# Designing a minibinder for the protocatechuate 4,5-dioxygenase alpha chain

The binder covers a mostly helical surface of the protocatechuate 4,5-dioxygenase alpha chain from Actinomycetes, where hydrophobic side chains lie among short loops and charged residues. Every structure and binding outcome here comes from computation, with nothing measured in a laboratory.

Target sequence: MTSTTPIVEGTYVYDIVQSKRGRPLNRLCLSLKESANRDQFVDDENAYCDRFGLDDDLKKAVLERDWVQMLDLGGSIFYIIKLAAIDKKSMQDLGGIFTGMTTEDFIAELRAGGRSFD

Starting binder, 94 residues: MSEREKLFEAIDEKLDELERLVGDPEIKEFIRFLQEMIIVVSKKPFFEKNRAYLRFQVQAISDLIAQLADDDDEDVKEAVEGLSELLEELRKFL

Modelled complex:
């Protein structure tokens, strides 16, 4: 599959470069859609990361659940959510993490936003 | 209403359309997540101080487009093209 690539940071060219670095993580996360794979991951996360060829920085981020670092290293939010589900994190939990606020504050912002548009 | 606010509203309307068109509950859930992030990211002055969050939103919308790139439904294809155009406008704020 070939994608069109613009040249500026935050564009398709930059996204493709980050995607290549994050590809092992994205493939690992995608594999977790299958329950048998989730069982294997939970059994030995270290070995599972090695099986997918995660480099040391990606592996550390996964094992420590450093969600923001996973994005910085080229992980896709869509795939990372599949890993978050193993930890039973809600979408609102991730919303807080990615926006730099607690889950409670994130939910409060959603409520305020809905009421602010009267 | 500012140009950016109009853009986020247009994106949200397109996300509503896609959420109704796609059947995959996982994709629907991701779309709703993107809409929640729009609410939080778009309404506060600190948004400019948090340019990284705008970059994350752009990346997440791009990921959704990639997930739907090969969908055979003509209504989905049209909505994805519309979202792609809006994403390109959003990138200009980065």
């Amino acid at each position: 599959m070939t994608s069109t690539t613009p040249i500026v940071e935050g564009t398709y060219v930059y996204d493709i470069v980050q995607s290549k670095r994050g590809r092992p993580l994205n493939r690992l996360c995608l594999s977790l859609k299958e329950s048998a794979n989730r069982d294997q991951f939970v059994d030995d996360e270290n070995a599972y990361c090695d099986r997918f060829g995660l480099d040391d920085d990606l592996k550390k981020a996964v094992l420590e659940r450093d969600w923001v670092q996973m994005l910085d290293l080229g992980g896709s939010i869509f795939y990372i959510i599949k890993l978050a589900a193993i930890d039973k994190k809600s979408m609102q939990d991730l919303g807080g993490i990615f926006t730099g606020m607690t889950t409670e504050d994130f939910i409060a912002e959603l409520r305020a936003g809905g009421r602010s548009f009267d | 209403m500012s140009e950016r606010e109009k853009l986020f509203e247009a994106i949200d309307e397109k996300l509503d359309e896609l959420e109704r068109l796609v059947g995959d509950p996982e994709i629907k859930e991701f779309i709703r997540f993107l809409q929640e992030m729009i609410i939080v990211v778009s309404k506060k002055p600190f948004f400019e101080k948090n340019r990284a969050y705008l970059r994350f939103q752009v990346q997440a919308i791009s990921d959704l487009i990639a997930q739907l790139a090969d969908d055979d439904d003509e209504d989905v294809k049209e909505a994805v093209e519309g979202l792609s155009e809006l994403l390109e406008e959003l990138r200009k704020f980065l």

The binder meets this surface mainly through its helices 2 and 4. All mutations are in the binder, and each design is built on, and compared with, the best design so far.

1. What happens with Y53W+R91Q, in helices 4 and 5? Prediction: Binding is essentially unchanged, so the starting design stays. Trp53 rests against the target's Phe98 and Thr99 as tyrosine did, but lacks its hydrogen bonds to the backbone of Thr99 and Gly100. Gln91 gives up a salt bridge with target Asp15 and only grazes Val13. The binder also settles a little differently.

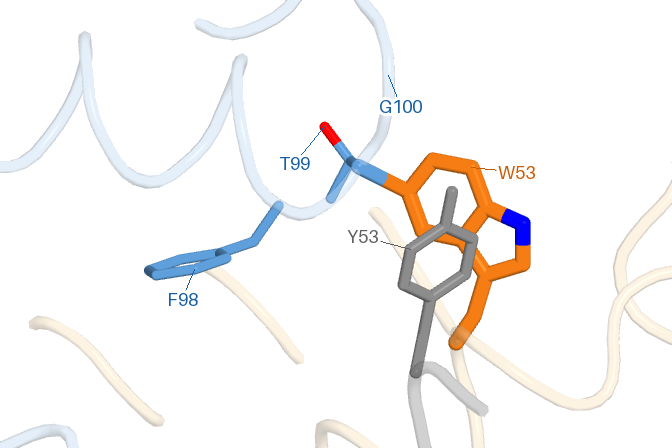
Y53W beside target Phe98, Thr99 and Gly100, with the old side chain in gray, the new one in orange and target residues in blue. In every panel, a dashed line is a polar contact in that particular model; only those that persist from model to model count as bonds in the text.

2. What does D63E do in helix 4? Prediction: It is predicted to improve binding greatly and becomes the best design so far. Aspartate hydrogen-bonded to the target's Ser76 and the backbone of Ile77. Glutamate keeps both bonds, adds one to the backbone of Phe78, and lies against Ser76 and Ile77. The extra methylene probably lets the carboxylate reach the backbone NH groups at the start of this target helix, a favorable place for negative charge.

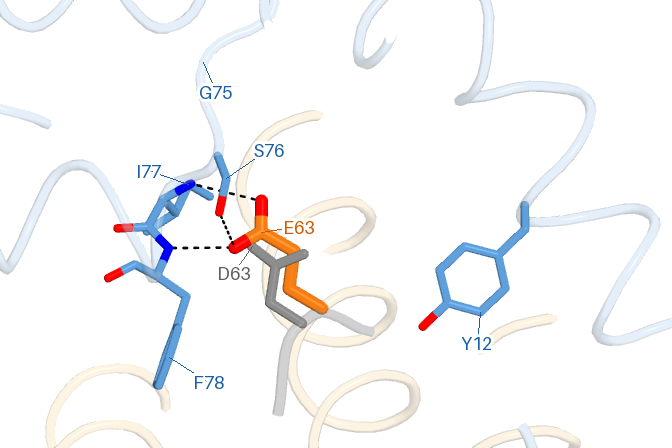
D63E with target Ser76, Ile77 and Phe78.

3. How does Y53A fare in helix 4? Prediction: Binding stays about level, and the mutation is not kept. Alanine loses the tyrosine's packing and backbone hydrogen bond with target Thr99. Meanwhile, binder Lys43 gains a salt bridge with target Glu109, so either the ring contributes little or other contacts make up for it.

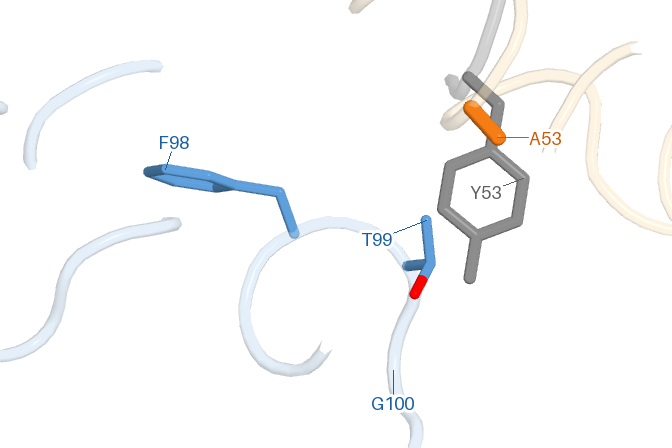
Y53A near target Phe98, Thr99 and Gly100.

4. What follows from E26D+E63D, in helices 2 and 4? Prediction: The pair is predicted to impair binding and is dropped. Asp26 keeps the salt bridge to target Lys82 but no longer lies against Phe78. Asp63 loses the bond to the target's Phe78 backbone and the packing with Ile77. Undoing design 2 could account for the decline, leaving the effect of E26D uncertain.

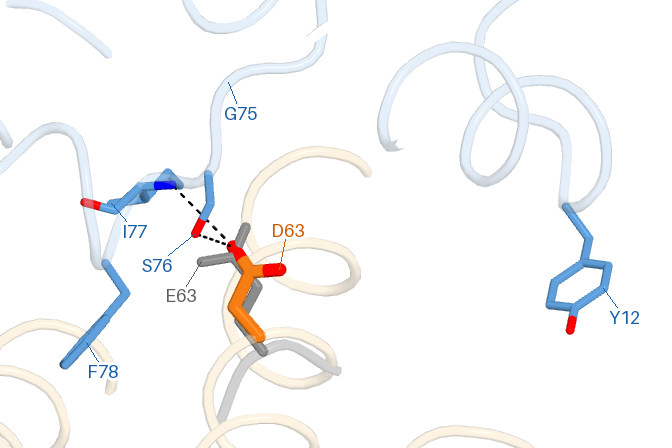
E63D with target Ser76, Ile77 and Phe78.

5. Does R91S, in helix 5, change anything? Prediction: No real difference emerges, and Arg91 stays. Its initial salt bridge with target Asp15 is already absent from the best design so far, and serine makes no lasting contact either.

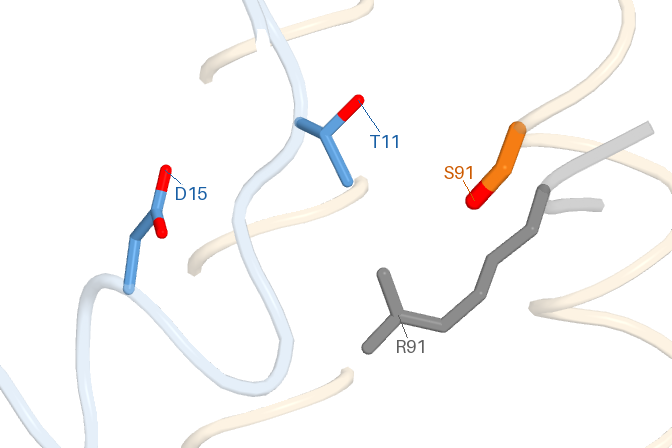
R91S with target Thr11 and Asp15.

6. What comes of Q59L+A66Q, both in helix 4? Prediction: Together they are predicted to impair binding severely, and neither is kept. Gln59 hydrogen-bonded to the backbone of target Gly75 and touched Ile77. Leucine touches the target's Tyr14 and Ile77 but cannot form that bond, while position 66 makes no consistent contact before or after. The missing bond is a plausible cause, though neither mutation is tested alone.

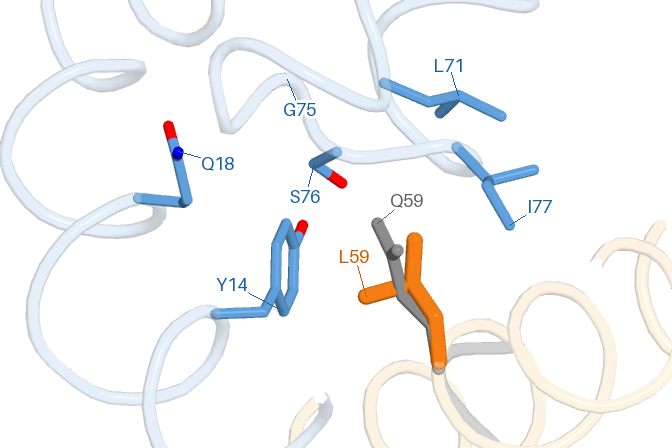
Q59L with target Tyr14, Gly75 and Ile77.

7. How does K43R+Q67L, in helices 2 and 4, turn out? Prediction: This pair is predicted to improve binding and gives the new best design so far. Where Lys43 had no lasting contact, arginine forms a salt bridge with target Glu109, hydrogen-bonds to the Ala112 backbone and lies against Ala112 and Gly113. Leu67 keeps glutamine's contact with target Phe78 but loses its hydrogen bond to Tyr79.

The binder also repositions, bringing its Lys44 against target Glu109 and its Phe47 against Met101. Arginine's broad guanidinium group suits an acidic helix end, and leucine suits an aromatic neighbor, so either mutation or both could be responsible.

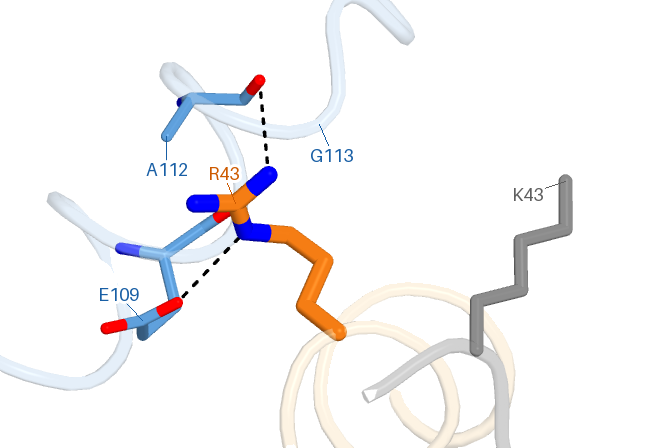
K43R with target Glu109, Ala112 and Gly113, the old binder laid onto the new pose.

8. What is the effect of Q59K in helix 4? Prediction: Binding holds roughly steady, so Gln59 remains. Lysine preserves both the hydrogen bond to the target's Gly75 backbone and the contact with Ile77. Taken with design 6, this suggests that the position favors a long side chain able to donate a hydrogen bond.

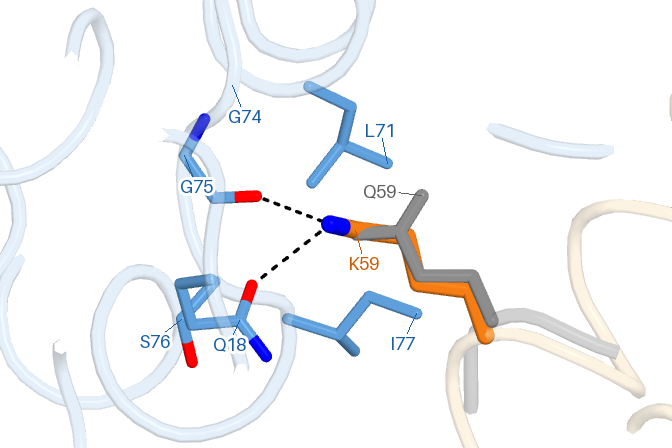
Q59K with target Gly75, Ser76 and Ile77.

9. What about F56R+K77Q, in helices 4 and 5? Prediction: Binding is expected to weaken, and the pair is set aside. Phe56 sat against the target's Leu71, Ile77 and Phe98. Arginine still touches Leu71 and hydrogen-bonds to the Phe98 backbone, but the other packing is lost and the binder moves. Binder position 77 has no regular target contact in either form. Placing a charge in a hydrophobic patch is the likelier cause, though it is not isolated.

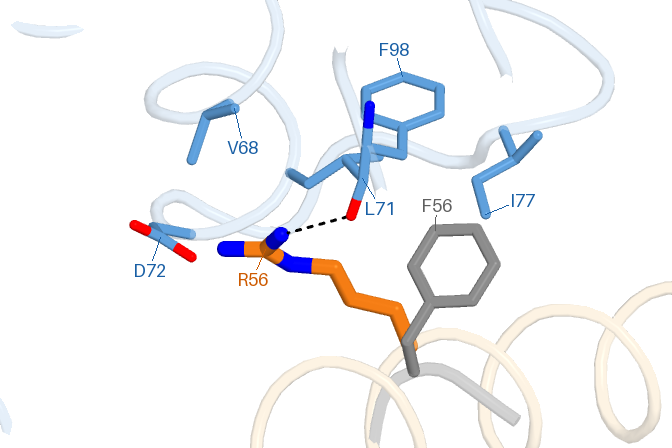
F56R with target Leu71, Ile77 and Phe98.

10. Does D16E, in helix 1, make a difference? Prediction: The outcome is much the same, and Asp16 stays. Aspartate formed a salt bridge with target Arg115, which glutamate does not maintain. This peripheral ion pair appears to add little, perhaps because water competes for both charges.

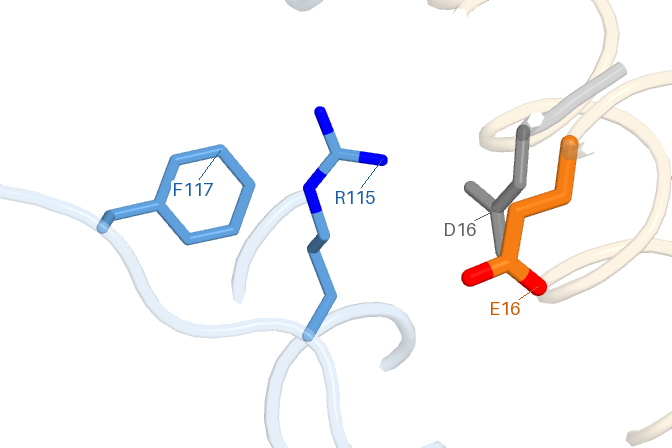
D16E near target Arg115 and Phe117.

11. How does E36V play out in helix 2? Prediction: It is predicted to impair binding and is not carried forward. Glu36 hydrogen-bonded to target Gln92 while lying against Phe106 and Leu110. Valine keeps those hydrophobic neighbors and adds Met91, but has no polar tip. The added packing apparently fails to replace the bond, and valine's lower preference for helices may also count.

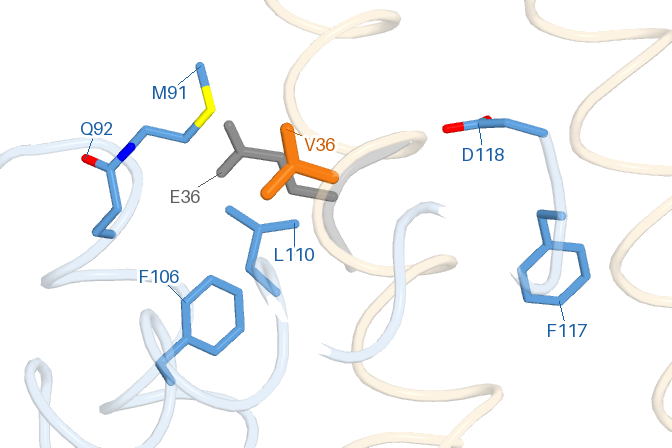
E36V with target Met91, Gln92, Phe106 and Leu110.

12. What results from I39N+E63I, in helices 2 and 4? Prediction: Modelled binding falls sharply, and both are discarded. Ile39 touched the target's Leu110, Arg115 and Phe117, whereas asparagine reaches only Leu110. Ile63 rests against target Tyr14 and Ser76 but forms none of glutamate's hydrogen bonds. Design 2 makes position 63 a strong suspect, although lost packing at position 39 may contribute.

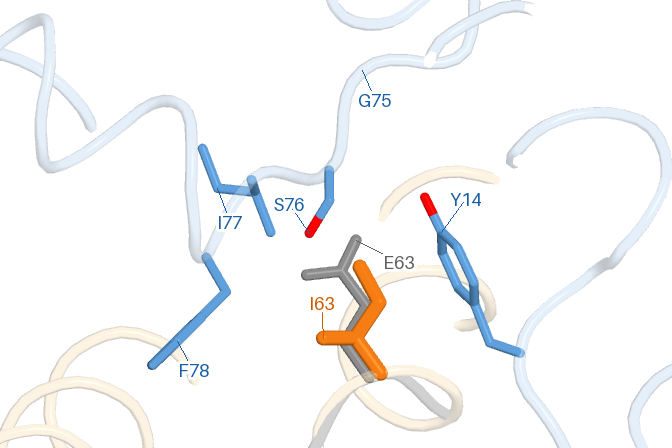
E63I with target Tyr14, Ser76, Ile77 and Phe78.

13. Where does F30A, in helix 2, lead? Prediction: It is predicted to impair binding heavily, so Phe30 stays. The ring fitted against the target's Ile77, Phe78 and Ile81, and alanine retains only Phe78. The binder's position changes, with its Phe33 now touching target Ile77 in place of Ile81. This rearrangement seems a poor substitute for a large ring filling the hydrophobic patch.

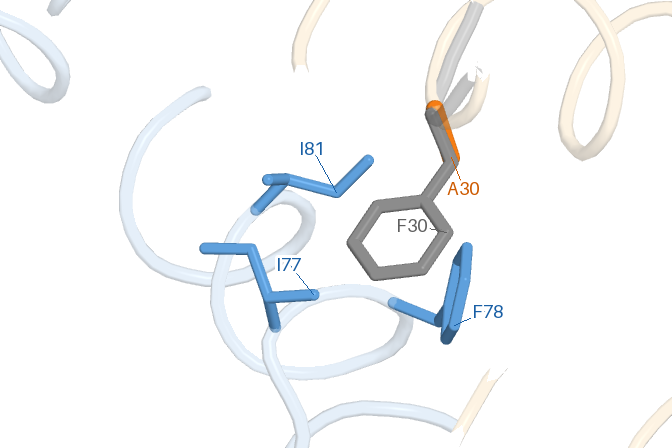
F30A with target Ile77, Phe78 and Ile81.

14. What does E88M do in helix 5? Prediction: Binding hardly moves, and the mutation is left behind. Neither glutamate nor methionine holds a contact with the target. A salt bridge between binder Glu26 and target Lys33 disappears without evident cost.

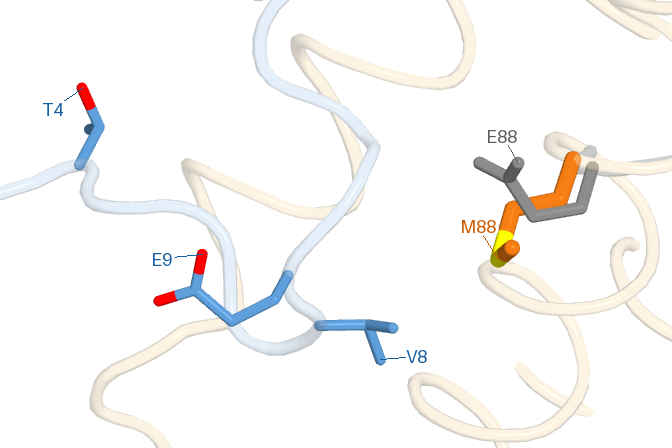
E88M with target Thr4, Val8 and Glu9.

15. How does D12N+E36K, in helices 1 and 2, compare? Prediction: Weaker binding is expected, and the pair is not adopted. Asp12 only brushed target Arg115, and asparagine loses that touch. Lys36 lies against the target's Phe106, Leu110 and now Phe117, but lacks the hydrogen bond to Gln92. Valine lost the same bond in design 11, which points toward position 36 without excluding a role for D12N.

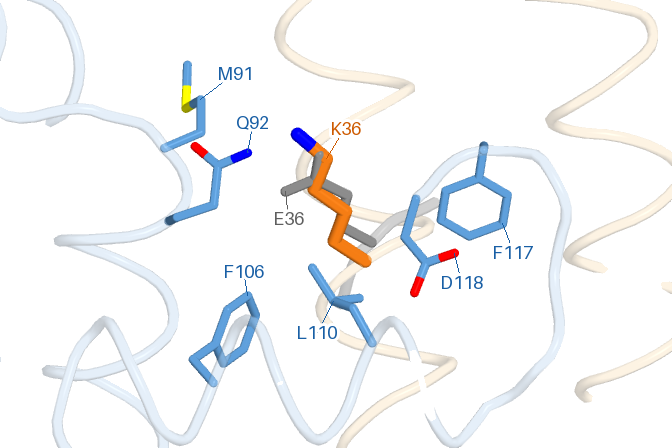
E36K with target Gln92, Phe106, Leu110 and Phe117.

16. What happens with E88K in helix 5? Prediction: There is no appreciable change, so Glu88 remains. Glutamate had no stable target contact, and lysine merely skims the target's Ile7 and Val8. The position seems too peripheral for its charge to matter.

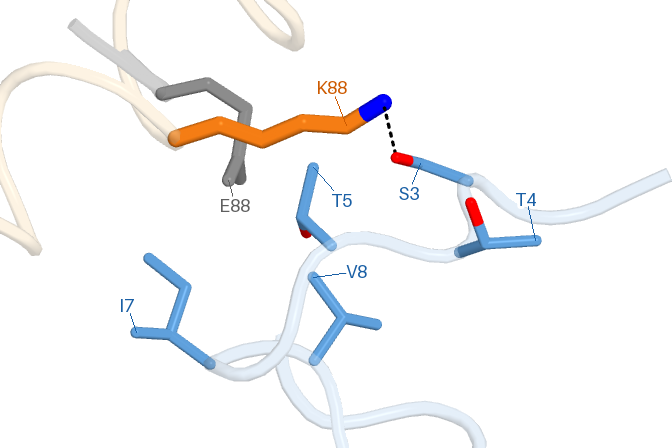
E88K near target Ile7 and Val8.

17. What comes of E63N+A69L, both in helix 4? Prediction: The combination is predicted to impair binding markedly and is dropped. Asn63 still hydrogen-bonds to target Ser76 and the Ile77 backbone, but loses the bond to Phe78 and the packing with Ile77, much as aspartate did. Position 69 holds no target contact either way. Shorter reach and lost charge probably explain the decline, though A69L is not tested separately.

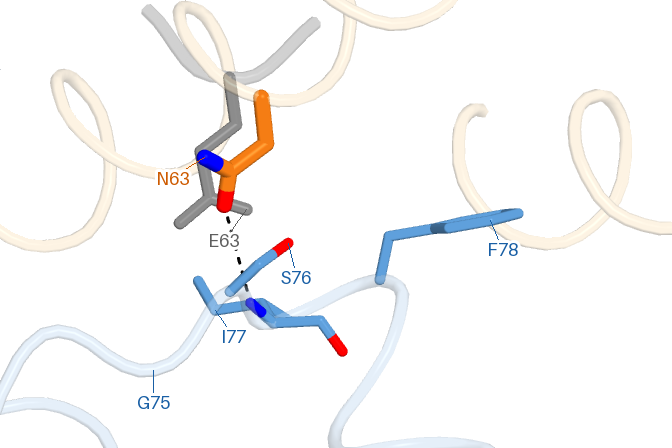
E63N with target Ser76, Ile77 and Phe78.

18. How does Y53V fare in helix 4? Prediction: Binding is about the same, and Tyr53 stays. Valine gives up the hydrogen bond and packing with target Thr99 and makes only a glancing contact with Phe98. As with tryptophan and alanine, the tyrosine's hydrogen bonding appears dispensable.

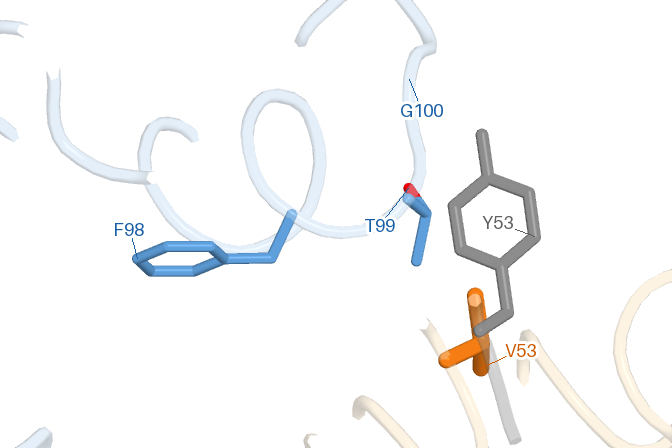
Y53V near target Phe98, Thr99 and Gly100.

The best design overall is design 7, which carries D63E+K43R+Q67L. It is predicted to bind far better than the starting design, and its interface is modelled with confidence.

Final binder: MSEREKLFEAIDEKLDELERLVGDPEIKEFIRFLQEMIIVVSRKPFFEKNRAYLRFQVQAISELIALLADDDDEDVKEAVEGLSELLEELRKFL

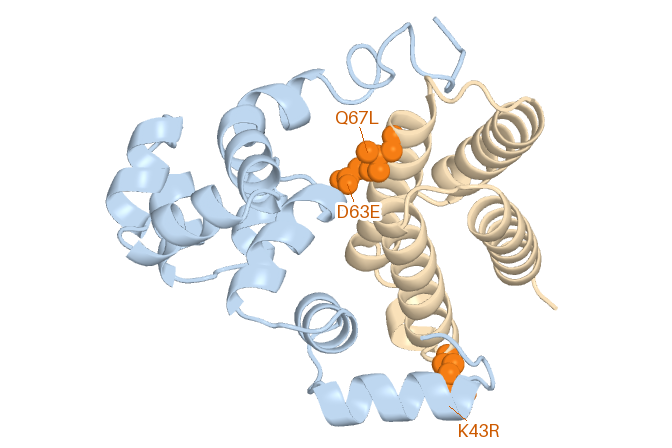
The final complex, with the target in pale blue, the binder in pale orange and side chains that differ from the start as orange spheres.

## What this target wants from a binder

The predictions favor a hydrophobic center with precisely placed polar groups. The clearest preferences are for a large ring at binder position 30, against the target's Ile77, Phe78 and Ile81, and for glutamate at 63, long enough to bond with target Ser76 and the backbone of Ile77 and Phe78. Glutamate is also favored at 36, where it reaches target Gln92.

Evidence from paired mutations is less certain. It supports binder Arg43 beside target Glu109 together with Leu67 against target Phe78, hydrophobic side chains at binder positions 39 and 56, and a hydrogen bond donor at 59 for the target's Gly75 backbone. Binder Phe33, Met37 and Val40 also line the interface but are never varied.

The predictions argue against shrinking Phe30, shortening Glu63, putting a charge at 56, or trading the hydrogen bonds at 36, 59 and 63 for hydrophobic contact. Binder positions 16, 53, 88 and 91 tolerate the substitutions tried, with no predicted gain.